Side-chain replacements in a minibinder against a Nostocales DUF928 protein

The target is a DUF928 domain-containing protein from Nostocales.

Target sequence: MKWMKPSLYFVPFSLPLYLLSALTAEVQAQLYHPNKTWQISQTFKPPQRGKPPASAGGSTRGSSCLTGKKLITPLIPPDKLGLTFAQHPTFFWYIPQSKLKTAKFLLLTEDQNVFYETSFILPNQPGIISFKLPDSAPALAVGKTYHWYLTIVCDTQDSSENPTVDGWVERTQPGATLSEALAKANLYKLPTIYAEAGIWHEALTSLVQLRRTEPNNFKARLDWRQFFKSVGLSAIASEPLIDCCTSTKEEHGALGTGHWTEGEFPTPNSSTDAINRVSTPNS

Starting sequence of the 63-residue minibinder: MIAELMKRADRVYVEKERWRNDVTGKWDPITTYFFYFKDKDGKPYIVAFEEINGKEVVLIIPQ

Computed backbone of the complex, before any changes:
């Protein structure tokens, strides 16, 4: 079927003079086509890597404190492994309405040792959130894979009701040719370069930056939609970007004034106790 | 314009979606048309056409 699809067809005849230019389109198409280079649709090209171990948990359907039609969704490739060039990459999730609940972020080494952990307050609206690993956190090592978990604290006394999602991140580095291409790239080219190289975290971070700076740009919106489609994330692609999140405690300079000498850690039973002790100063 | 593009295109693909308007907080309907052509050298290209909020934008995408 050459021009009919099963999808709904809406064809307004009130289109502007662009169609009149299209009647001479072969001349105008030649002028545009020869003089214009356009990047092909924004798709993610998966790197050649072995799959990580199977996830221990997935998103919890029907969790008591999350409301809305869409589930908590990590913005990660289908194999749940994201590559990064960064020592401190940015992570992304779609979070349904959480009513200002706390999220706990846990990053493990391959040996299952705690590499980094923190918590942050979720926004009071559904959307795509971000969390950059802070510069004060240990840097990811090149060639190492880390396992992260995000847990939404729905119940302070019964953790079995707390929805948890997970994925993996691995730091790698660009070769000389890719490094040169990245150094010359502008904001509009970065998503394509990272996506074609299979560098998930920077492909997504650059797309987020482009969507924030050019929210009404048709190409940016198309590239965003196509990138999400290429990895099976179409259901959340049109959700809003939320200006969140940072760890519950930010340190300026090398150390904060609140020294770690007392071993001030959350108590063993208290993901919410750390929250309740106003360890979330960014609210 | 769409009728003329449909007569001349090798293929037409239409996507209908909703997009969250970050300013109004509402879900705007968005229709995207993909018209597939060949240039004078036989190379494929796409004319992408977006309609949102009564505005219409055209892109030419070389393949």
């Amino acid at each position: 079927m050459k021009w009919m699809k099963p999808s709904l067809y809406f064809v307004p005849f009130s289109l502007p003079l662009y169609l009149l230019s299209a009647l001479t389109a072969e001349v105008q198409a030649q002028l545009y086509h020869p003089n214009k280079t356009w990047q092909i649709s924004q798709t993610f090209k998966p790197p050649q890597r072995g799959k990580p171990p199977a996830s221990a948990g997935g998103s919890t359907r029907g969790s008591s404190c999350l409301t809305g039609k869409k589930l908590i969704t990590p913005l990660i490739p289908p194999d749940k492994l994201g590559l990064t060039f960064a020592q401190h990459p940015t992570f992304f999730w779609y979070i349904p309405q959480s009513k200002l609940k706390t999220a706990k972020f846990l990053l493990l080494t391959e040996d299952q040792n705690v590499f980094y952990e923190t918590s942050f307050i979720l926004p009071n609206q559904p959307g795509i959130i971000s969390f950059k690993l802070p510069d004060s956190a240990p840097a990811l090592a090149v060639g190492k894979t880390y396992h992260w978990y995000l847990t939404i604290v729905c119940d302070t006394q019964d953790s079995s009701e707390n929805p948890t999602v997970d994925g993996w991140v691995e730091r790698t580095q660009p070769g000389a040719t890719l490094s040169e291409a990245l150094a010359k790239a502008n904001l509009y080219k970065l998503p394509t370069i990272y996506a074609e190289a299979g560098i998930w975290h920077e492909a997504l971070t650059s797309l987020v930056q482009l969507r924030r700076t050019e929210p009404n740009n048709f190409k940016a919106r198309l590239d965003w939609r196509q990138f999400f489609k290429s990895v099976g994330l179409s259901a959340i692609a049109s959700e809003p970007l939320i200006d969140c999140c940072t760890s519950t405690k930010e340190e300026h300079g090398a150390l904060g004034t609140g020294h770690w000498t007392e071993g001030e850690f959350p108590t063993p039973n208290s993901s919410t106790d750390a929250i309740n002790r106003v360890s979330t100063p960014n609210s | 314009m769409i009728a003329e593009l449909m007569k001349r295109a090798d293929r037409v693909y239409v996507e209908k979606e909703r997009w969250r308007n970050d300013v109004t907080g509402k879900w705007d309907p968005i229709t995207t048309y993909f018209f597939y052509f060949k240039d004078k050298d036989g190379k494929p290209y796409i004319v992408a056409f977006e309609e949102i909020n009564g505005k219409e934008v055209v892109l030419i995408i070389p393949q």

All structures and effects on binding described here are computational predictions, not laboratory measurements.

Trial 1 makes the replacements R8->V + Y13->R, in the binder's helix and first strand, respectively. The starting design cannot be placed reliably on the target, so neither original residue has assignable contacts. The sequence containing the pair is predicted to bind about as tightly as the start. Its placement is also uncertain, which leaves no structural basis for judging either replacement. The start remains the working design.

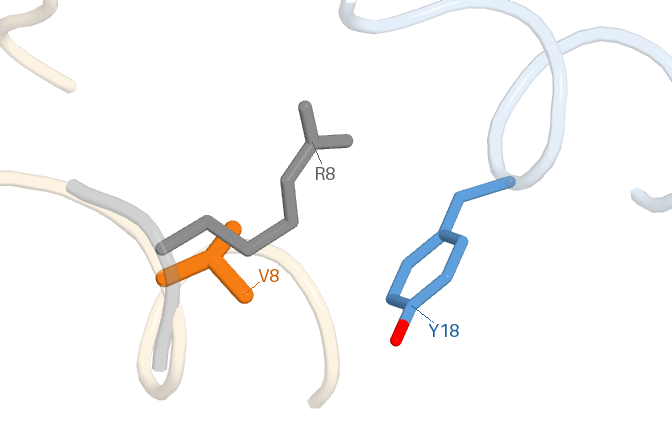
The binder's R8->V replacement near target Y18, with the earlier binder superimposed on the new pose, the old side chain in gray, the new one in orange and the target residue in blue. The close-ups each come from a single predicted structure, whose polar contacts are dashed; only those that persist from model to model count as bonds in the text.

Trial 2 introduces R20->L in the first strand, where the arginine's partners are likewise unknown. The variant is expected to associate with the target less readily than the working design and is set aside. No dependable pose emerges to explain the loss, but exchanging this charge for an aliphatic side chain appears insufficient to establish an interface.

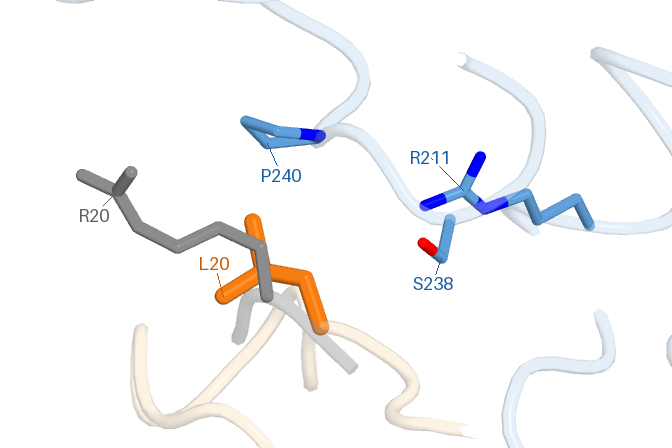
The binder's R20->L replacement with target R211, S238 and P240.

Trial 3 tests T32->Q, lengthening a small polar residue of the second strand that has no defined contacts. When this replacement is put into the binder, predicted affinity falls, and threonine is kept. The complex remains unresolved. One possibility is that the position favors a short, beta-branched side chain, a shape that generally suits strands.

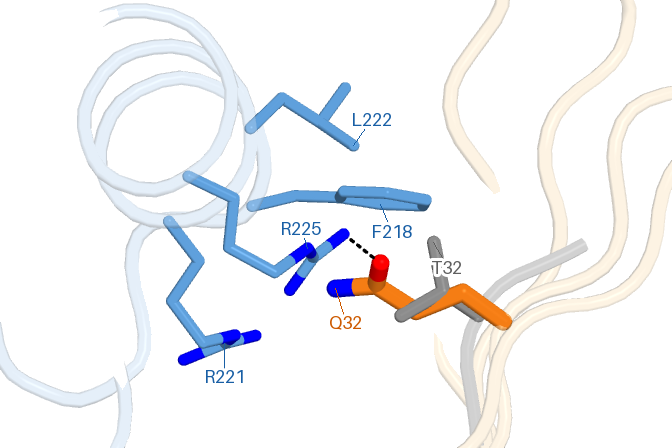
The binder's T32->Q replacement with target F218, R221, L222 and R225.

Trial 4 makes A48->L in the third strand, again with no reliable picture of what the original residue touches. The sequence containing it is predicted to bind more loosely and is not carried forward. Leucine may be too bulky for the space around the alanine, although the variant's placement is too uncertain to show this.

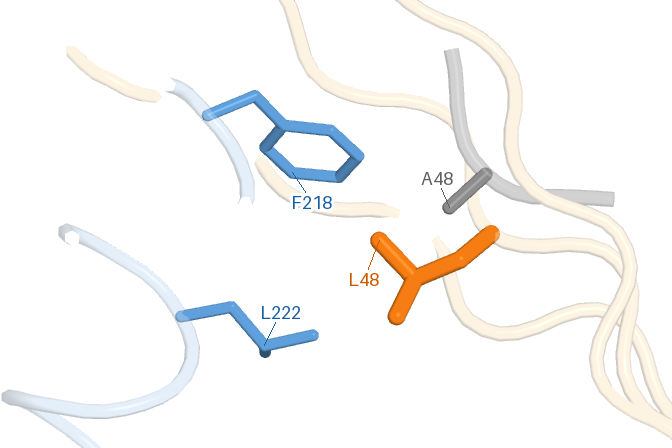
The binder's A48->L replacement with target F218 and L222.

Trial 5 introduces V57->N, putting a polar amide in the fourth strand in place of a valine with undetermined contacts. This variant is modelled to associate more readily and becomes the working design. The binder now has a credible position on the target, with its N57 resting against target F218. An amide can lie against an aromatic ring while tolerating exposure to water, which may suit this site. Without an earlier pose to compare, that explanation is tentative.

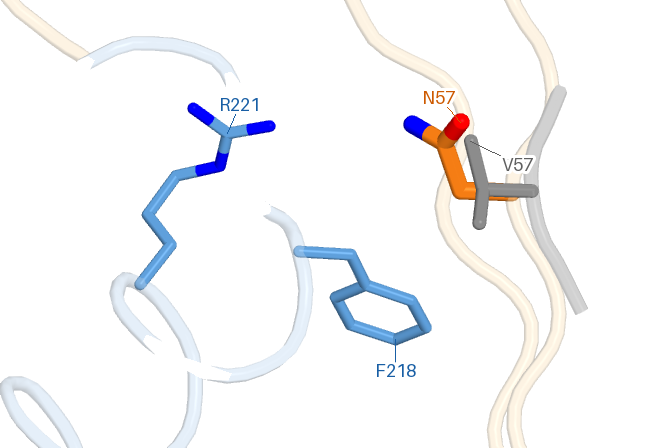
The binder's V57->N replacement with target F218 and R221, the earlier binder superimposed on the new pose.

Trial 6 tests I30->T in the second strand, where the isoleucine only grazes target R221 and R225. With threonine in the binder, computed affinity falls, so isoleucine stays. The variant no longer settles into a well-defined pose. Such marginal contacts hardly account for this, and the larger hydrophobic side chain may instead help to support the binder's own structure.

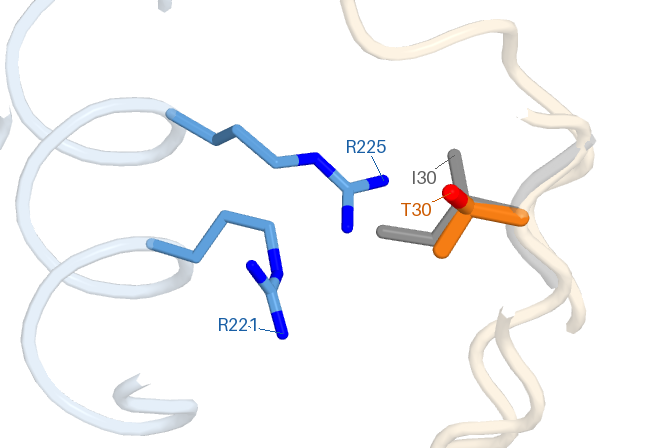
The binder's I30->T replacement with target R221 and R225, the variant superimposed on the earlier design's pose.

Trial 7 makes F49->D at a third-strand residue that lightly brushes target F218. The resulting sequence is predicted to bind more loosely and is dropped. The aspartate makes similarly faint contact with target F218, while the binder shifts position. Because neighboring side chains in a strand point to opposite faces, binder F49 may serve mainly in the binder's core, where a charge would be poorly tolerated.

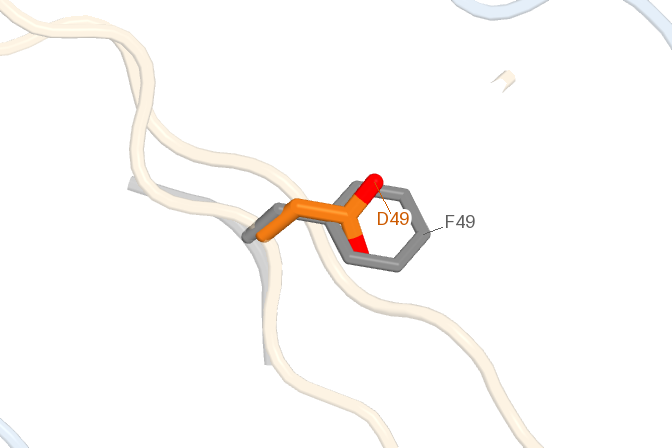
The binder's F49->D replacement, with the earlier binder superimposed on the new pose and no target residue near enough to draw.

Trial 8 introduces R20->W. In the working design, this first-strand arginine lies against P240 in a target loop. The variant is predicted to associate far more readily and becomes the working design, now carrying V57->N + R20->W. Binder W20 keeps the contact with target P240 and forms a backbone-to-backbone hydrogen bond with target S238. As the pose adjusts, binder D22 gains a hydrogen bond to the backbone of target L241, and binder V23 meets target P215.

The broad indole ring probably fits the proline well and helps align the two backbones. Leucine lowered predicted binding at this position, which suggests that ring shape or size matters beyond hydrophobicity, although leucine was tested before V57->N was present.

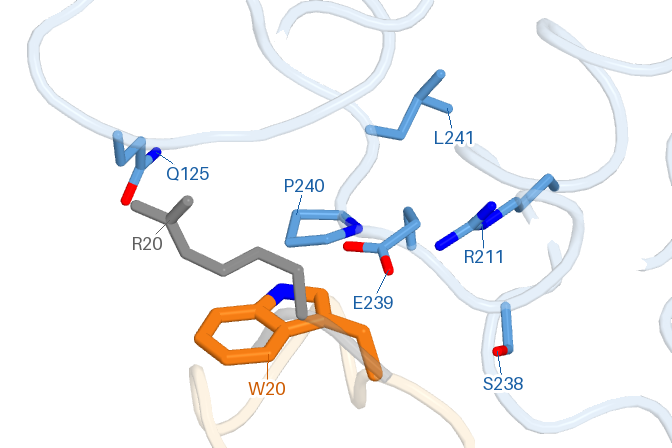
The binder's R20->W replacement with target Q125, R211, S238, E239, P240 and L241.

Trial 9 tests D22->P in the binder loop after the first strand. The aspartate forms a salt bridge with target R211 and a hydrogen bond to the backbone of target L241. When proline takes its place, predicted affinity falls, and the replacement is rejected. Proline makes no lasting contact with the target. The pose also changes, removing the backbone hydrogen bond between binder W20 and target S238 and separating binder V23 from target P215. Loss of the carboxylate probably releases an anchor, and proline's restricted backbone may further distort the loop.

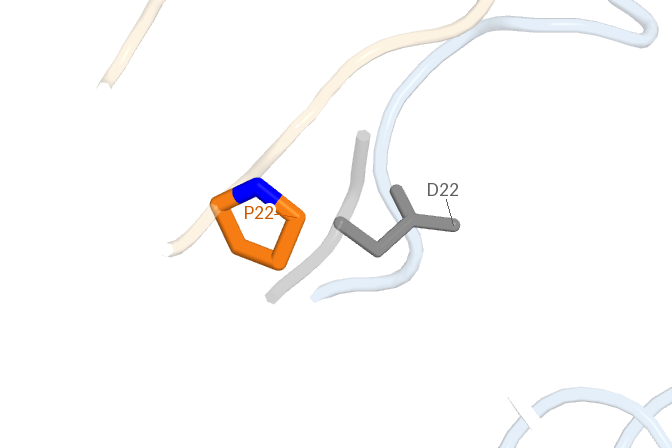
The binder's D22->P replacement, with the earlier binder superimposed on the new pose and no target residue within drawing range.

Trial 10 makes L59->H in the fourth strand, where leucine sits against F218 and K219 of a target helix. The sequence containing histidine is expected to bind more loosely, so leucine is retained. In a shifted pose, binder H59 still touches those residues and also reaches target L222. Wider contact is evidently not enough. The polar imidazole may be a poorer match than leucine for a patch formed by a phenyl ring and aliphatic carbons.

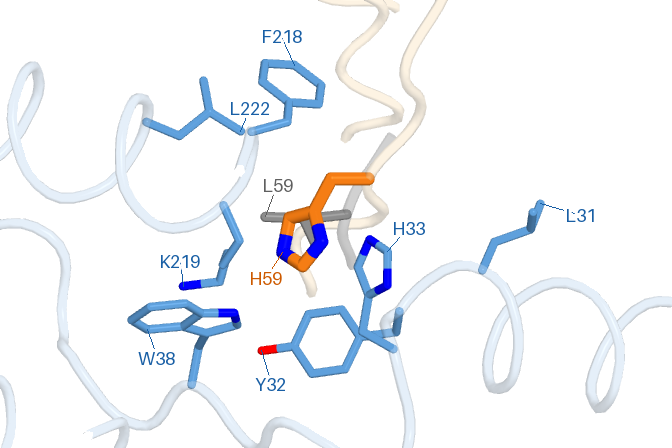
The binder's L59->H replacement with target L31, Y32, H33, W38, F218, K219 and L222.

Trial 11 combines R18->D + D39->E. Binder R18, in the first strand, hydrogen bonds through its backbone to target S238, whereas binder D39, in the second, has no persistent target contact. The variant is computed to associate more readily than the working design, and both replacements are carried forward. The pose moves, but D18 keeps the same backbone bond and E39 still has no stable partner, so these contacts do not explain the gain. A more negative binder may better complement a site rich in arginine and lysine, though this trial alone cannot assign credit to either replacement.

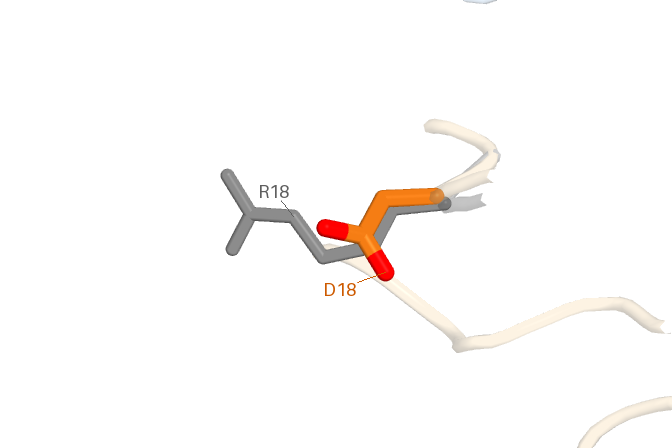
The binder's R18->D replacement, with the earlier binder superimposed on the new pose and no target residue close enough to show.

Trial 12 introduces T32->R at a second-strand threonine that now hydrogen bonds to target R225. When arginine is put here, predicted affinity falls sharply, and the working design is unchanged. Binder R32 presses against target R225, bringing like charges together. In the altered pose, binder E15 loses its salt bridge to target K229, binder F34 leaves target L222, and binder W19 exchanges contact with target R211 for target A237. Repulsion probably contributes, but neutral glutamine was also unfavorable in the starting design, so a long side chain may itself be a poor fit.

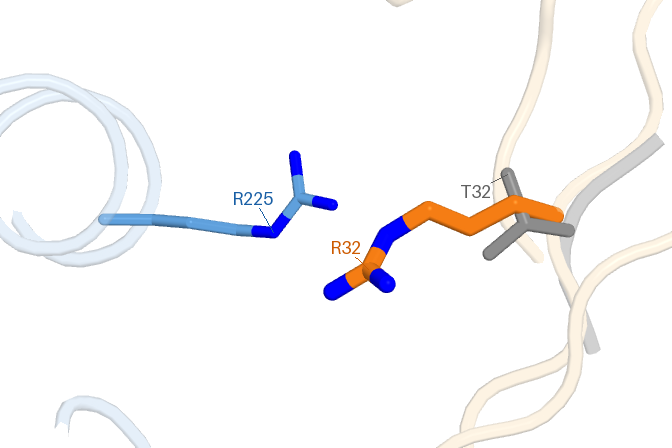
The binder's T32->R replacement with target R225, the earlier binder superimposed on the new pose.

Trial 13 tests D18->E + F34->M. Binder D18 makes the backbone hydrogen bond to target S238, and binder F34, in the second strand, nestles against target I40 and L222. The sequence containing the pair is predicted to bind far more loosely, and neither replacement is kept. E18 preserves the backbone bond, but M34 only skims target L222. The binder shifts, its E15 loses the salt bridge to target K229, and its W19 again trades target R211 for A237. Loss of aromatic packing is a plausible cause, although the effect of lengthening residue 18 cannot be separated from it.

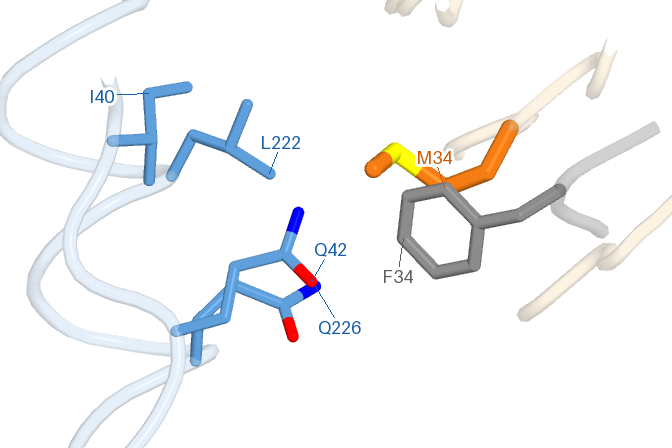
The binder's F34->M replacement with target I40, Q42, L222 and Q226.

Trial 14 makes E39->D, restoring the starting residue at a position with no sustained target contact. The variant is predicted to associate about as readily as the working design, which keeps E39. The pose shifts, but the aspartate likewise finds no steady partner. Either acid appears acceptable here, which suggests that R18->D supplies most of the gain in trial 11.

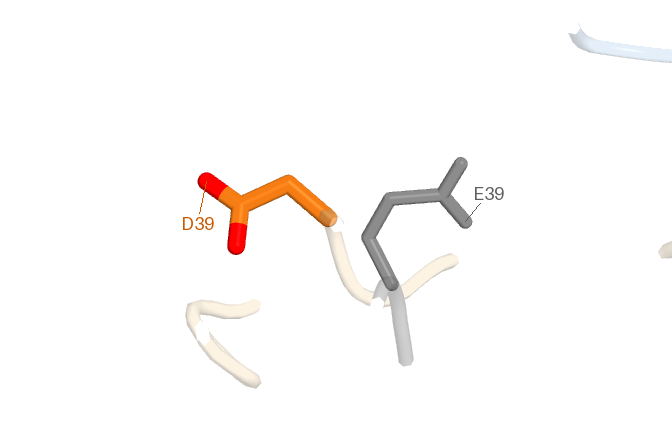
The binder's E39->D replacement, with the earlier binder superimposed on the new pose and no target residue near enough to appear.

The best design overall carries R18->D + R20->W + D39->E + V57->N. It is predicted to bind far more tightly than the start, and its interface is modelled with confidence.

Final sequence: MIAELMKRADRVYVEKEDWWNDVTGKWDPITTYFFYFKEKDGKPYIVAFEEINGKENVLIIPQ

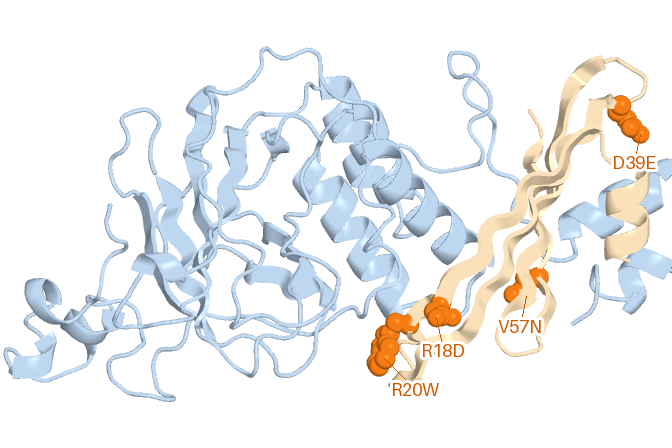
The whole final complex, with the target in pale blue, the binder in pale orange and the side chains that differ from the start as orange spheres.

Taken together, the predictions favor a binder whose first strand and following loop fasten onto the target loop around S238 to P240. This part of the interface prefers tryptophan at binder position 20, lying against target P240, with the backbones of positions 18 and 20 hydrogen bonded to target S238. Binder W19 and W27 add aromatic packing nearby, V23 covers target P215, and an aspartate at 22 pairs with target R211.

Opposite the target's basic helical surface, the favored design presents acidic and small polar side chains. Binder E15 pairs with target R225 and K229, E17 with R225, and E50 with R221, while the short T32 hydrogen bonds to R225. Aspartate also appears preferable to arginine at binder position 18. The neighboring nonpolar surface takes mostly hydrophobic partners: binder F34 meets target I40 and L222, and binder Y36, I46, I60, I61 and Q63 cover the patch of target V27, W38 and I40. Around target F218, the preferred binder residues are a small alanine at 48, asparagine at 57 and leucine at 59. Several of these positions, including the salt-bridging glutamates, are never varied, so their roles rest on the modelled structure alone.

The predictions argue against long or positive side chains at binder position 32, leucine at 20 or 48, proline at 22, and polar or charged substitutes for I30, F49 and L59. With less certainty, they also favor keeping the aromatic ring at position 34.